The starting design is a 67-residue minibinder that sits against the strands of its target, a WYL domain-containing protein from the Terrabacteria group.

Target sequence: MKTIAKPIEMISWTEEDGRIHPVKFKITTHEGERQVYRVLQIYTTELDRVAGNKVYRFTCEIAINAMIKLCEIRYDLDSCRWVLFKI

Starting design: NNNSKSIYIRIDIIIETDDDSDFEIVLSAAEKLLDAIEEDDVYIDIIIDVYMPSGYRRIHIHRPARQ

Predicted structure:
């Protein structure tokens, strides 16, 4: 996997106990083209602390167009930002 | 010239249902709403709170500042 660390638009949902489920995200290129990724399965979820920030790391199987890929997405709990970190 | 402007959209929705299966319907509708918002320079923070017999779930649609 390659590190790209792009901010992403995300739809997710959260259970009452705080568990977070990423569902679908989009990346818009500098030309304005949207690339849509659907989260098919979450293999691992890890909580890290980075410089006092809590960040979730999700290792996921995703669908983009007709392709299935592995990726890592991150959710910063302080800023509420989602990042496609590796793909 | 810098003619760019930023728009911030915040929408909060509360849904109460007596049927847990309605969550998937609401989630599907939220996905369609995200797909319909095509403007790239619009910040979006939409929260849908779904109250069901089995418990509470929050759907969050988030579009951050562009890089």
């Amino acid at each position: 996997m390659k590190t790209i660390a792009k901010p992403i638009e995300m739809i997710s949902w959260t259970e009452e106990d705080g568990r977070i489920h990423p569902v679908k995200f989009k990346i818009t290129t500098h030309e304005g083209e949207r690339q849509v990724y659907r989260v098919l399965q979450i293999y691992t979820t890890e909580l890290d602390r980075v410089a006092g920030n809590k960040v979730y790391r999700f290792t996921c199987e995703i669908a983009i167009n007709a392709m299935i890929k592995l990726c890592e997405i991150r959710y910063d709990l302080d800023s509420c930002r989602w990042v496609l970190f590796k793909i | 010239n810098n003619n760019s402007k930023s728009i911030y959209i915040r929408i909060d929705i509360i849904i109460e249902t007596d049927d847990d299966s309605d969550f998937e319907i609401v989630l599907s509708a939220a996905e369609k709403l995200l797909d319909a918002i095509e403007e790239d320079d619009v910040y979006i923070d939409i929260i849908i709170d779904v109250y069901m017999p089995s418990g509470y779930r929050r759907i969050h649609i988030h579009r951050p500042a562009r890089q």

The binder's third strand pairs with the target's backbone, with Tyr56, Arg58, His60 and His62 hydrogen-bonded to target Glu16, Thr14, Ser12 and Met10, respectively. Alongside it, the binder's first helix covers target Ile11 and Trp13, while acidic residues in and after that helix meet target Lys24, Lys26, Arg34 and Arg38.

All structures, and all gains or losses in binding, are computed predictions that no measurement has confirmed. Each candidate makes one change to the template, the best design so far, and is compared with it.

The first candidate changes binder Arg57, which rests against target Trp13, to Val. The result is a large predicted loss. Valine still touches Trp13, but the salt bridge from binder Asp35 to target Lys26 disappears. A short, branched side chain probably cannot cover the indole ring as arginine's long chain and flat, charged tip can.

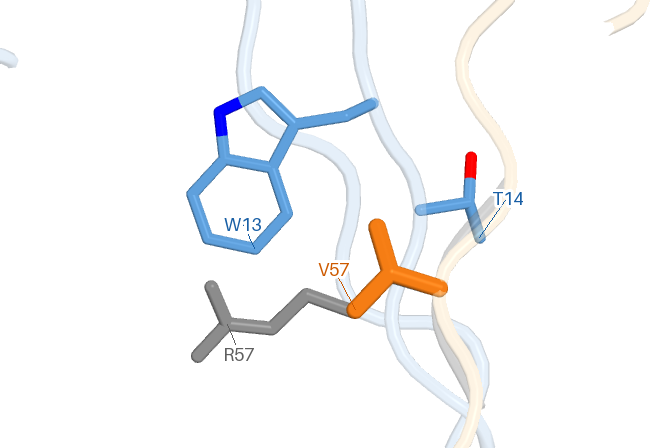
Binder Arg57 to Val beside target Trp13 and Thr14, with the old side chain gray, the new one orange and target residues blue. Throughout, dashed lines are the polar contacts of just the one model drawn; the text counts only contacts that most of the models share.

Binder Phe23, which meets the same tryptophan from the helix, is changed to Ile. This too brings a large predicted loss. The candidate cannot be placed reliably on the target, so its contacts are unknown, although the outcome suggests that an aromatic ring matters here.

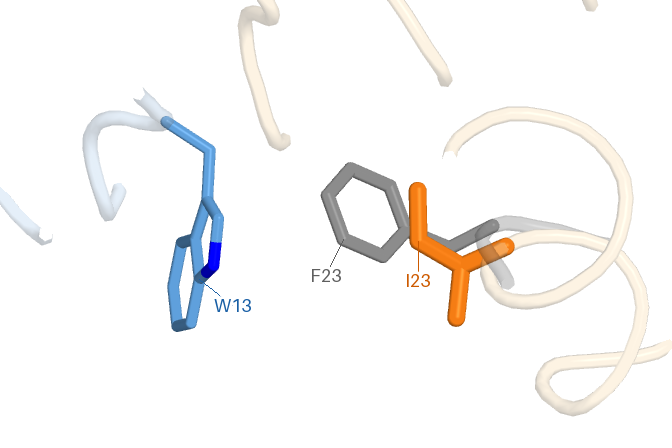
Binder Phe23 to Ile, with target Trp13.

Arg63 to Lys alters a binder residue that lies against target Glu9 and forms a salt bridge with it, but also sits near the like charge of target Arg34. A gain is predicted, and this candidate becomes the template. Lysine keeps the contact with Glu9 without the salt bridge, and the close approach to Arg34 is gone. Binder Leu34, Ile37 and Glu38 add contacts with target Lys24, Lys26 and Arg34, respectively, while binder Asp35 loses its bridge to Lys26. Reduced repulsion is a plausible cause.

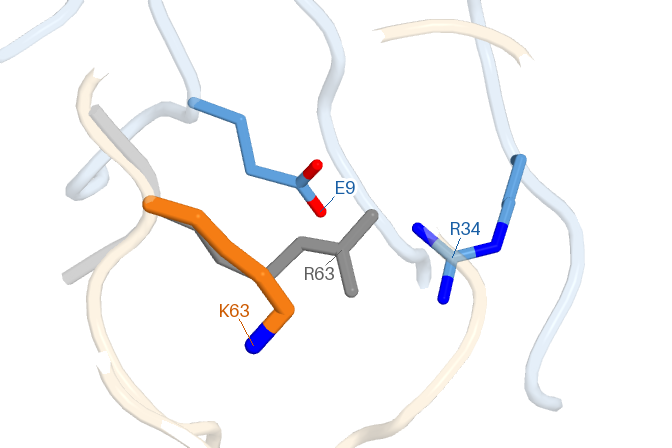
Binder Arg63 to Lys, with target Glu9 and Arg34.

Toward the other end of the strand, binder Tyr56, which leans on target Glu16, becomes Thr. Predicted binding is about the same, and the template stays. Threonine touches Glu16 and hydrogen-bonds to it, perhaps making up for the missing ring.

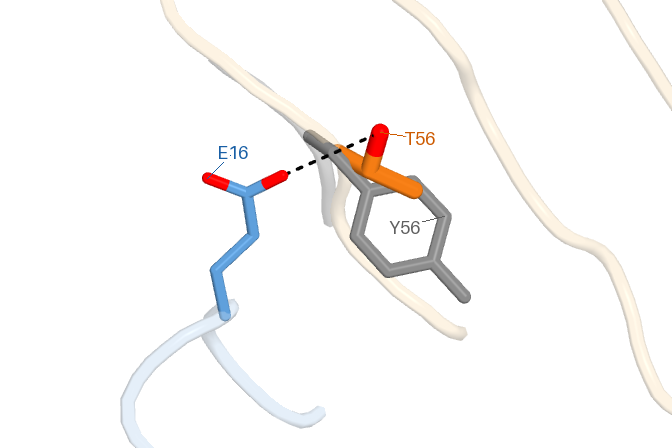
Binder Tyr56 to Thr, with target Glu16.

Arg57 to Gly removes the binder side chain that reaches from the strand to target Trp13. The predicted loss is large. Glycine only grazes target Thr14, and binder Glu38 and Arg66 lose contacts with target Arg34 and Thr29. As with valine, poorer coverage of Trp13 is the likely cause, and glycine may also loosen the strand.

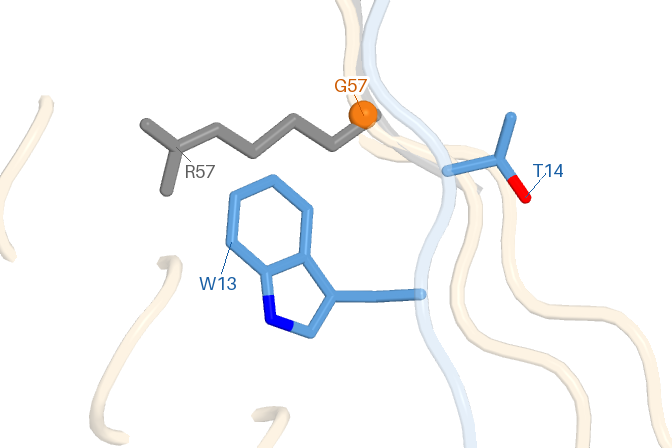
Binder Arg57 to Gly, with target Trp13 and Thr14.

In the loop after the helix, binder Ile37, whose backbone hydrogen-bonds to target Lys26, is changed to Tyr. The candidate shows a predicted loss. Tyrosine merely brushes target Glu9 and Lys26, and the hydrogen bond is gone, as is one from binder Arg66 to target Thr29. The bulkier ring may shift the loop out of position.

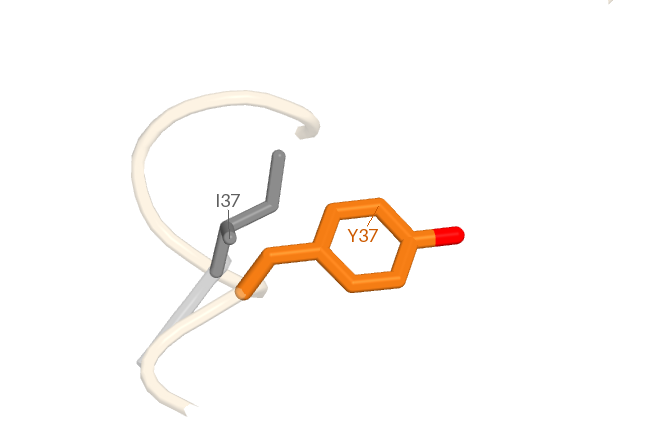
Binder Ile37 to Tyr, with no target residue near enough to be drawn.

Binder Ile59, a strand residue pressed against target Ile11, is changed to Leu. A loss is predicted. Leucine makes only glancing contact with target Ile11, Ser12 and Trp13. Binder Leu27 trades Ile11 and Trp13 for target Val23, and binder Glu31 loses its salt bridge to target Arg38. Moving the side chain's branch point seems to disturb how helix and strand fit together over this patch.

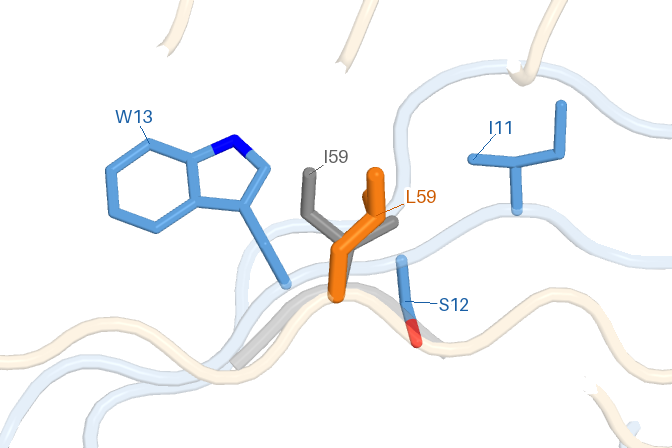
Binder Ile59 to Leu, with target Ile11, Ser12 and Trp13.

Phe23 to Trp enlarges the binder ring that contacts target Trp13. The change yields a predicted gain and joins Lys63 in the template. The new tryptophan also lies against Trp13, although binder Leu27 loses touch with target Ile11. A broader aromatic face probably covers the target's ring better, which would also fit the loss with isoleucine.

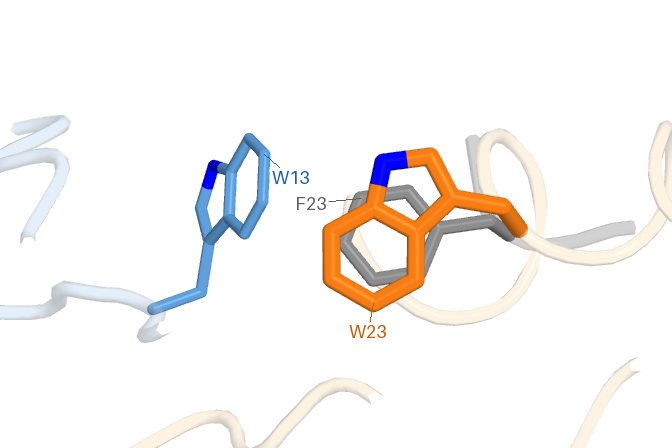
Binder Phe23 to Trp, with target Trp13.

Binder Tyr56, which in this template both touches target Glu16 and pairs with its backbone, is changed to Lys. The prediction is essentially level, so tyrosine is retained. Lysine keeps the contact but not the backbone bond, and forms no salt bridge. Together with threonine, it suggests a tolerant position.

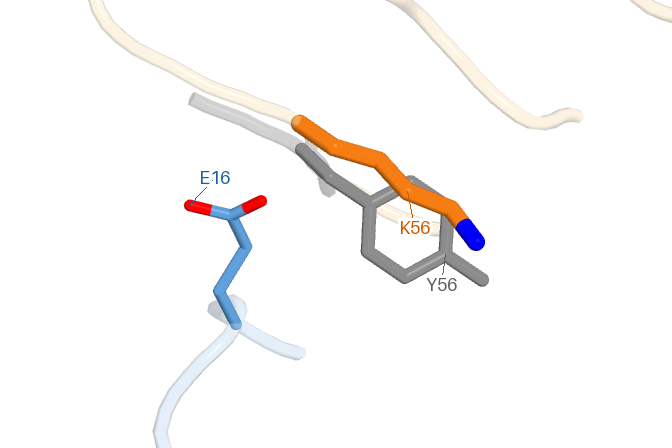
Binder Tyr56 to Lys, with target Glu16.

Ile59 to Leu is now tried with Trp23 in place, where the binder's isoleucine still rests on target Ile11. Again there is a predicted loss. Leucine keeps that contact this time, but the helix rearranges: binder Leu27 leaves target Trp13, binder Ala30 reaches Ile11, and binder Glu31 moves from Ile11 to target Lys24. Both results point to a preference for isoleucine's β-branched shape, which also suits a strand.

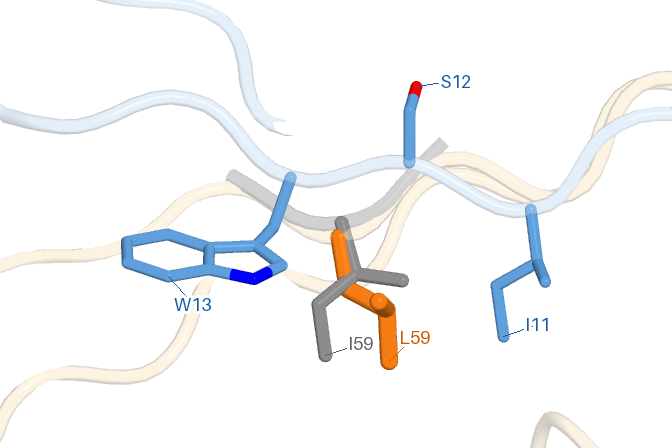
Binder Ile59 to Leu in the Trp23 template, with target Ile11, Ser12 and Trp13.

The next candidate changes binder Lys63, in contact with target Glu9, to His. It registers a predicted loss, even though histidine adds a hydrogen bond to Glu9 and binder Leu34 reaches target Met10. The contacts do not explain this. One possibility is that a mostly neutral histidine gives up lysine's longer-range attraction to the glutamate.

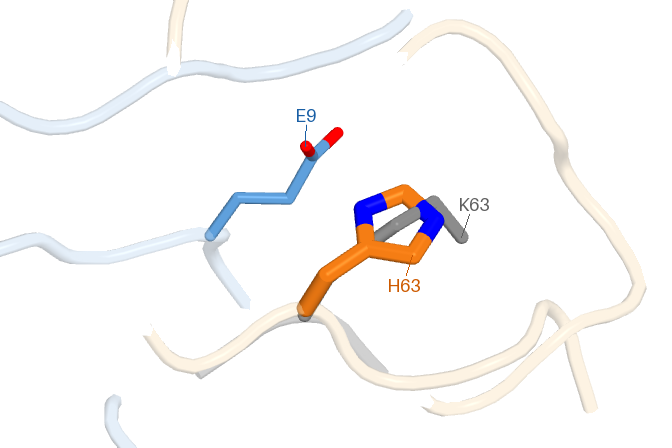
Binder Lys63 to His, with target Glu9.

Binder Arg58, paired through its backbone with target Thr14, becomes Ile. The outcome is a predicted loss. The backbone hydrogen bond survives, so the contacts offer no explanation, but the side chain appears to matter even without a steady partner on the target.

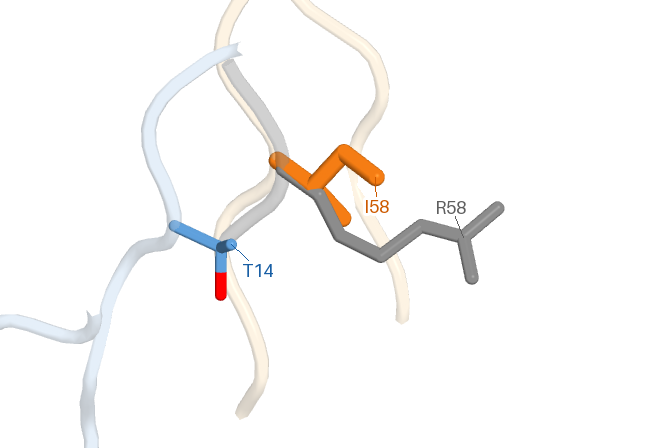
Binder Arg58 to Ile, with target Thr14.

Glu31 to Asp shortens a binder helix residue that touches target Ile11 and Val23 and forms salt bridges with target Lys24 and Arg38. Neither gain nor loss is predicted, and the template keeps glutamate. Aspartate gives up the hydrophobic contacts for packing and a backbone hydrogen bond with Lys24, while binder Leu34 leaves target Glu9. Both salt bridges persist, so charge may count for more than length.

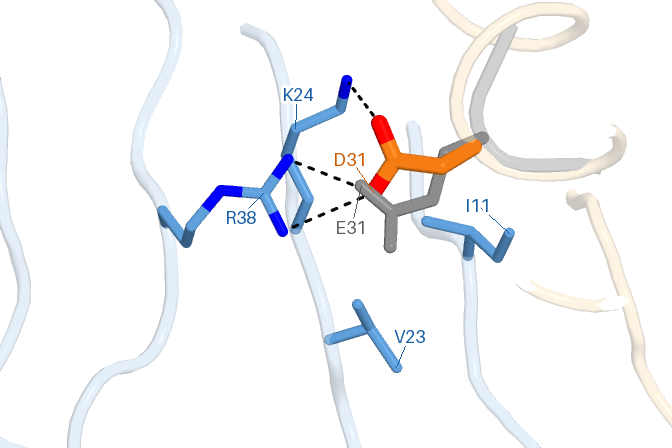
Binder Glu31 to Asp, with target Ile11, Val23, Lys24 and Arg38.

Binder Gly55, which only skims target Glu16, is changed to His. Predicted binding hardly moves, and the change is not carried forward. Histidine finds no lasting contact with the target, presumably because it lies at the rim of the interface.

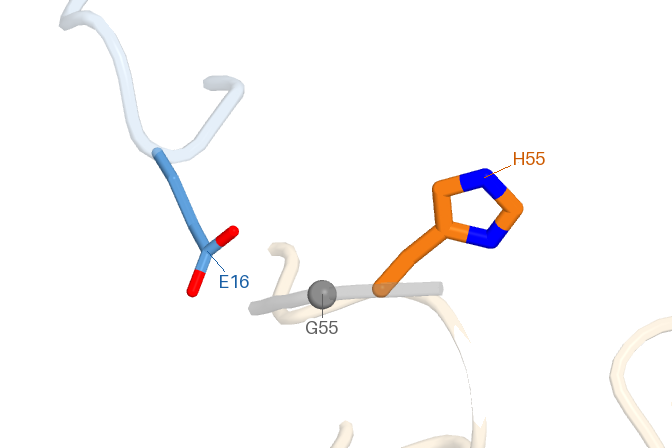
Binder Gly55 to His, with target Glu16.

Just past the strand, binder Pro64, seated on target Ile8 and Glu9, becomes Phe. A large predicted loss follows. Phenylalanine keeps Ile8 and reaches target Pro7 and Arg81 in place of Glu9, which now forms a salt bridge with binder Lys63. These contacts alone do not account for the loss, but proline's compact, rigid ring may be needed to shape the exit from the strand.

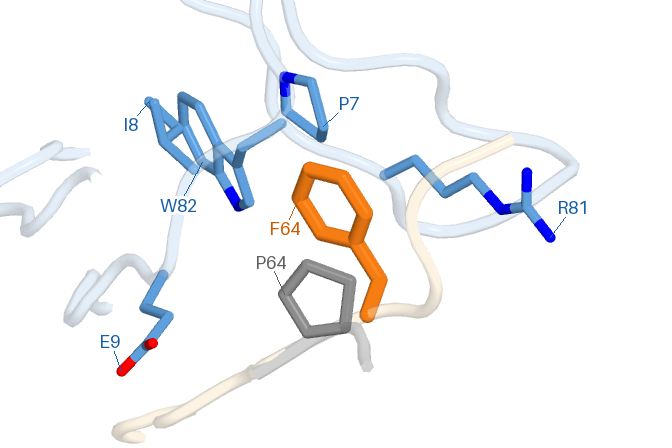
Binder Pro64 to Phe, with target Pro7, Ile8, Glu9, Arg81 and Trp82.

Ile59 to Lys places a charged side chain where the binder's isoleucine meets target Ile11. The prediction is a large loss, and no dependable bound arrangement emerges. Burying a charge in a hydrophobic patch is probably costly, especially at a position where even leucine falls short.

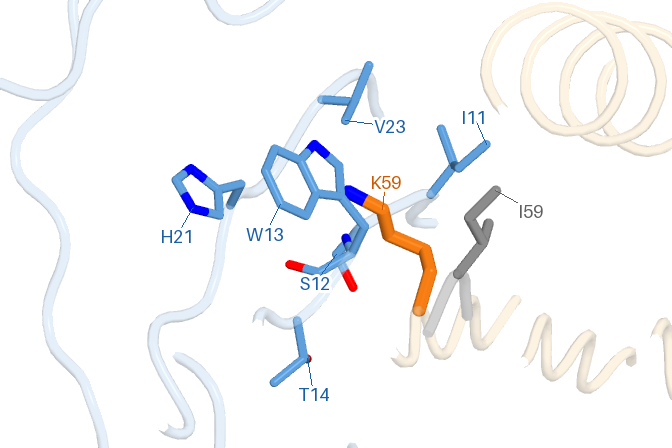
Binder Ile59 to Lys, laid onto the template's pose, with target Ile11, Ser12, Trp13, Thr14, His21 and Val23.

Binder Leu34 is changed to Phe. The leucine touches target Glu9, Ile11, Lys24 and Lys26, and its backbone hydrogen-bonds to Lys26. This candidate gives a predicted gain and becomes the template. The ring keeps those contacts and adds target Met10 and Phe25. Binder Asp35 gains a backbone bond to Lys26, while binder Glu31 leaves Ile11. The larger, flat side chain likely fills the surface across the two target strands more completely.

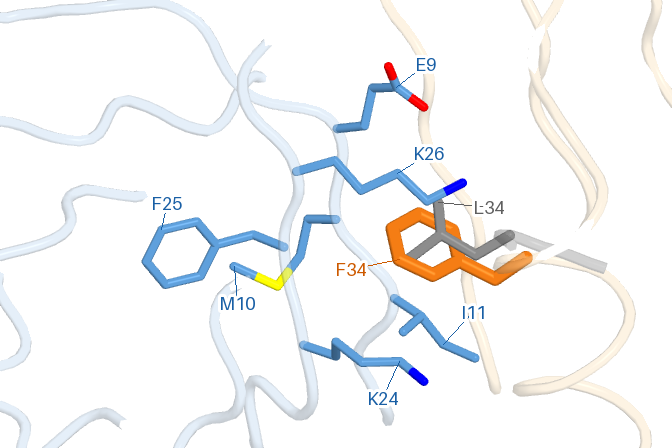
Binder Leu34 to Phe, with target Glu9, Met10, Ile11, Lys24, Phe25 and Lys26.

Binder Phe34, now spanning target Glu9 through Ile11 and Lys24 through Lys26, is changed to Ile. This produces a predicted loss. Isoleucine holds the first stretch and the backbone bond to Lys26, but no longer packs against the second stretch, and binder Asp35 loses its backbone bond. Like leucine, it seems too small to cover both strands fully.

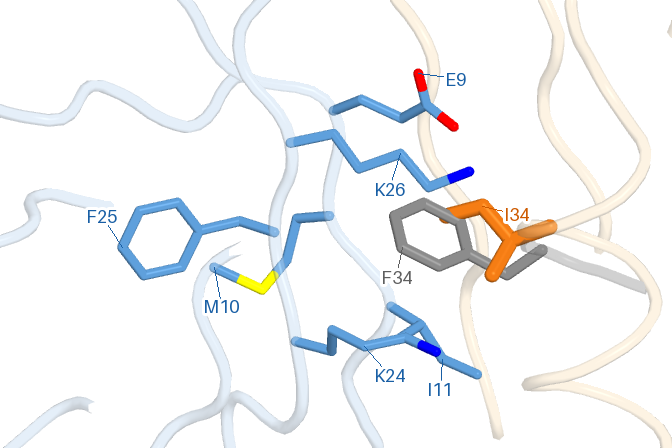
Binder Phe34 to Ile, with target Glu9, Met10, Ile11, Lys24, Phe25 and Lys26.

The best design overall carries Arg63 to Lys, Phe23 to Trp and Leu34 to Phe. Together they give a large predicted gain over the start, with a confidently modelled interface.

Final design: NNNSKSIYIRIDIIIETDDDSDWEIVLSAAEKLFDAIEEDDVYIDIIIDVYMPSGYRRIHIHKPARQ

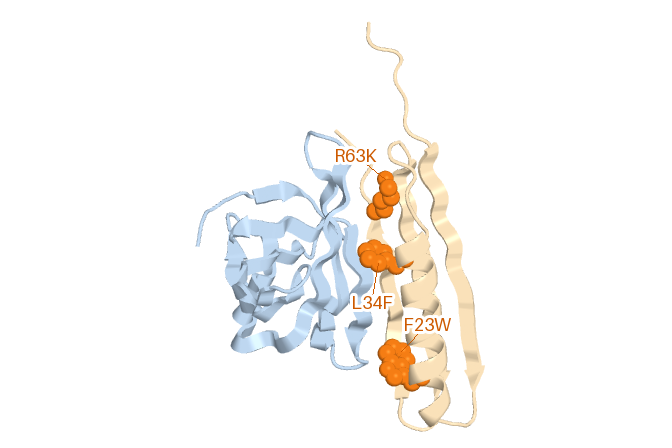
The final complex, with the target pale blue, the binder pale orange and side chains that differ from the start as orange spheres.

Against this target, the predictions favor a binder that pairs a strand with the target backbone from Met10 to Glu16 and closely covers the neighboring side chains. Target Trp13 is best served by a large aromatic residue at binder position 23 and arginine at 57. Target Ile11 calls for isoleucine at binder position 59, and the surface between the target's strands for phenylalanine at 34. Lysine is the preferred residue of those tried at binder position 63, near target Glu9 and Arg34, while either acid serves at binder position 31, opposite target Lys24.

Binder positions 55 and 56 tolerate the changes tried. The predictions argue against smaller side chains at binder positions 23, 34 and 57, against leucine or lysine at 59, and against isoleucine in place of Arg58. They also disfavor the aromatic replacements for binder Ile37 and Pro64. Added bulk is predicted to help where the helix already lies on the target's strands, but not at these loop positions.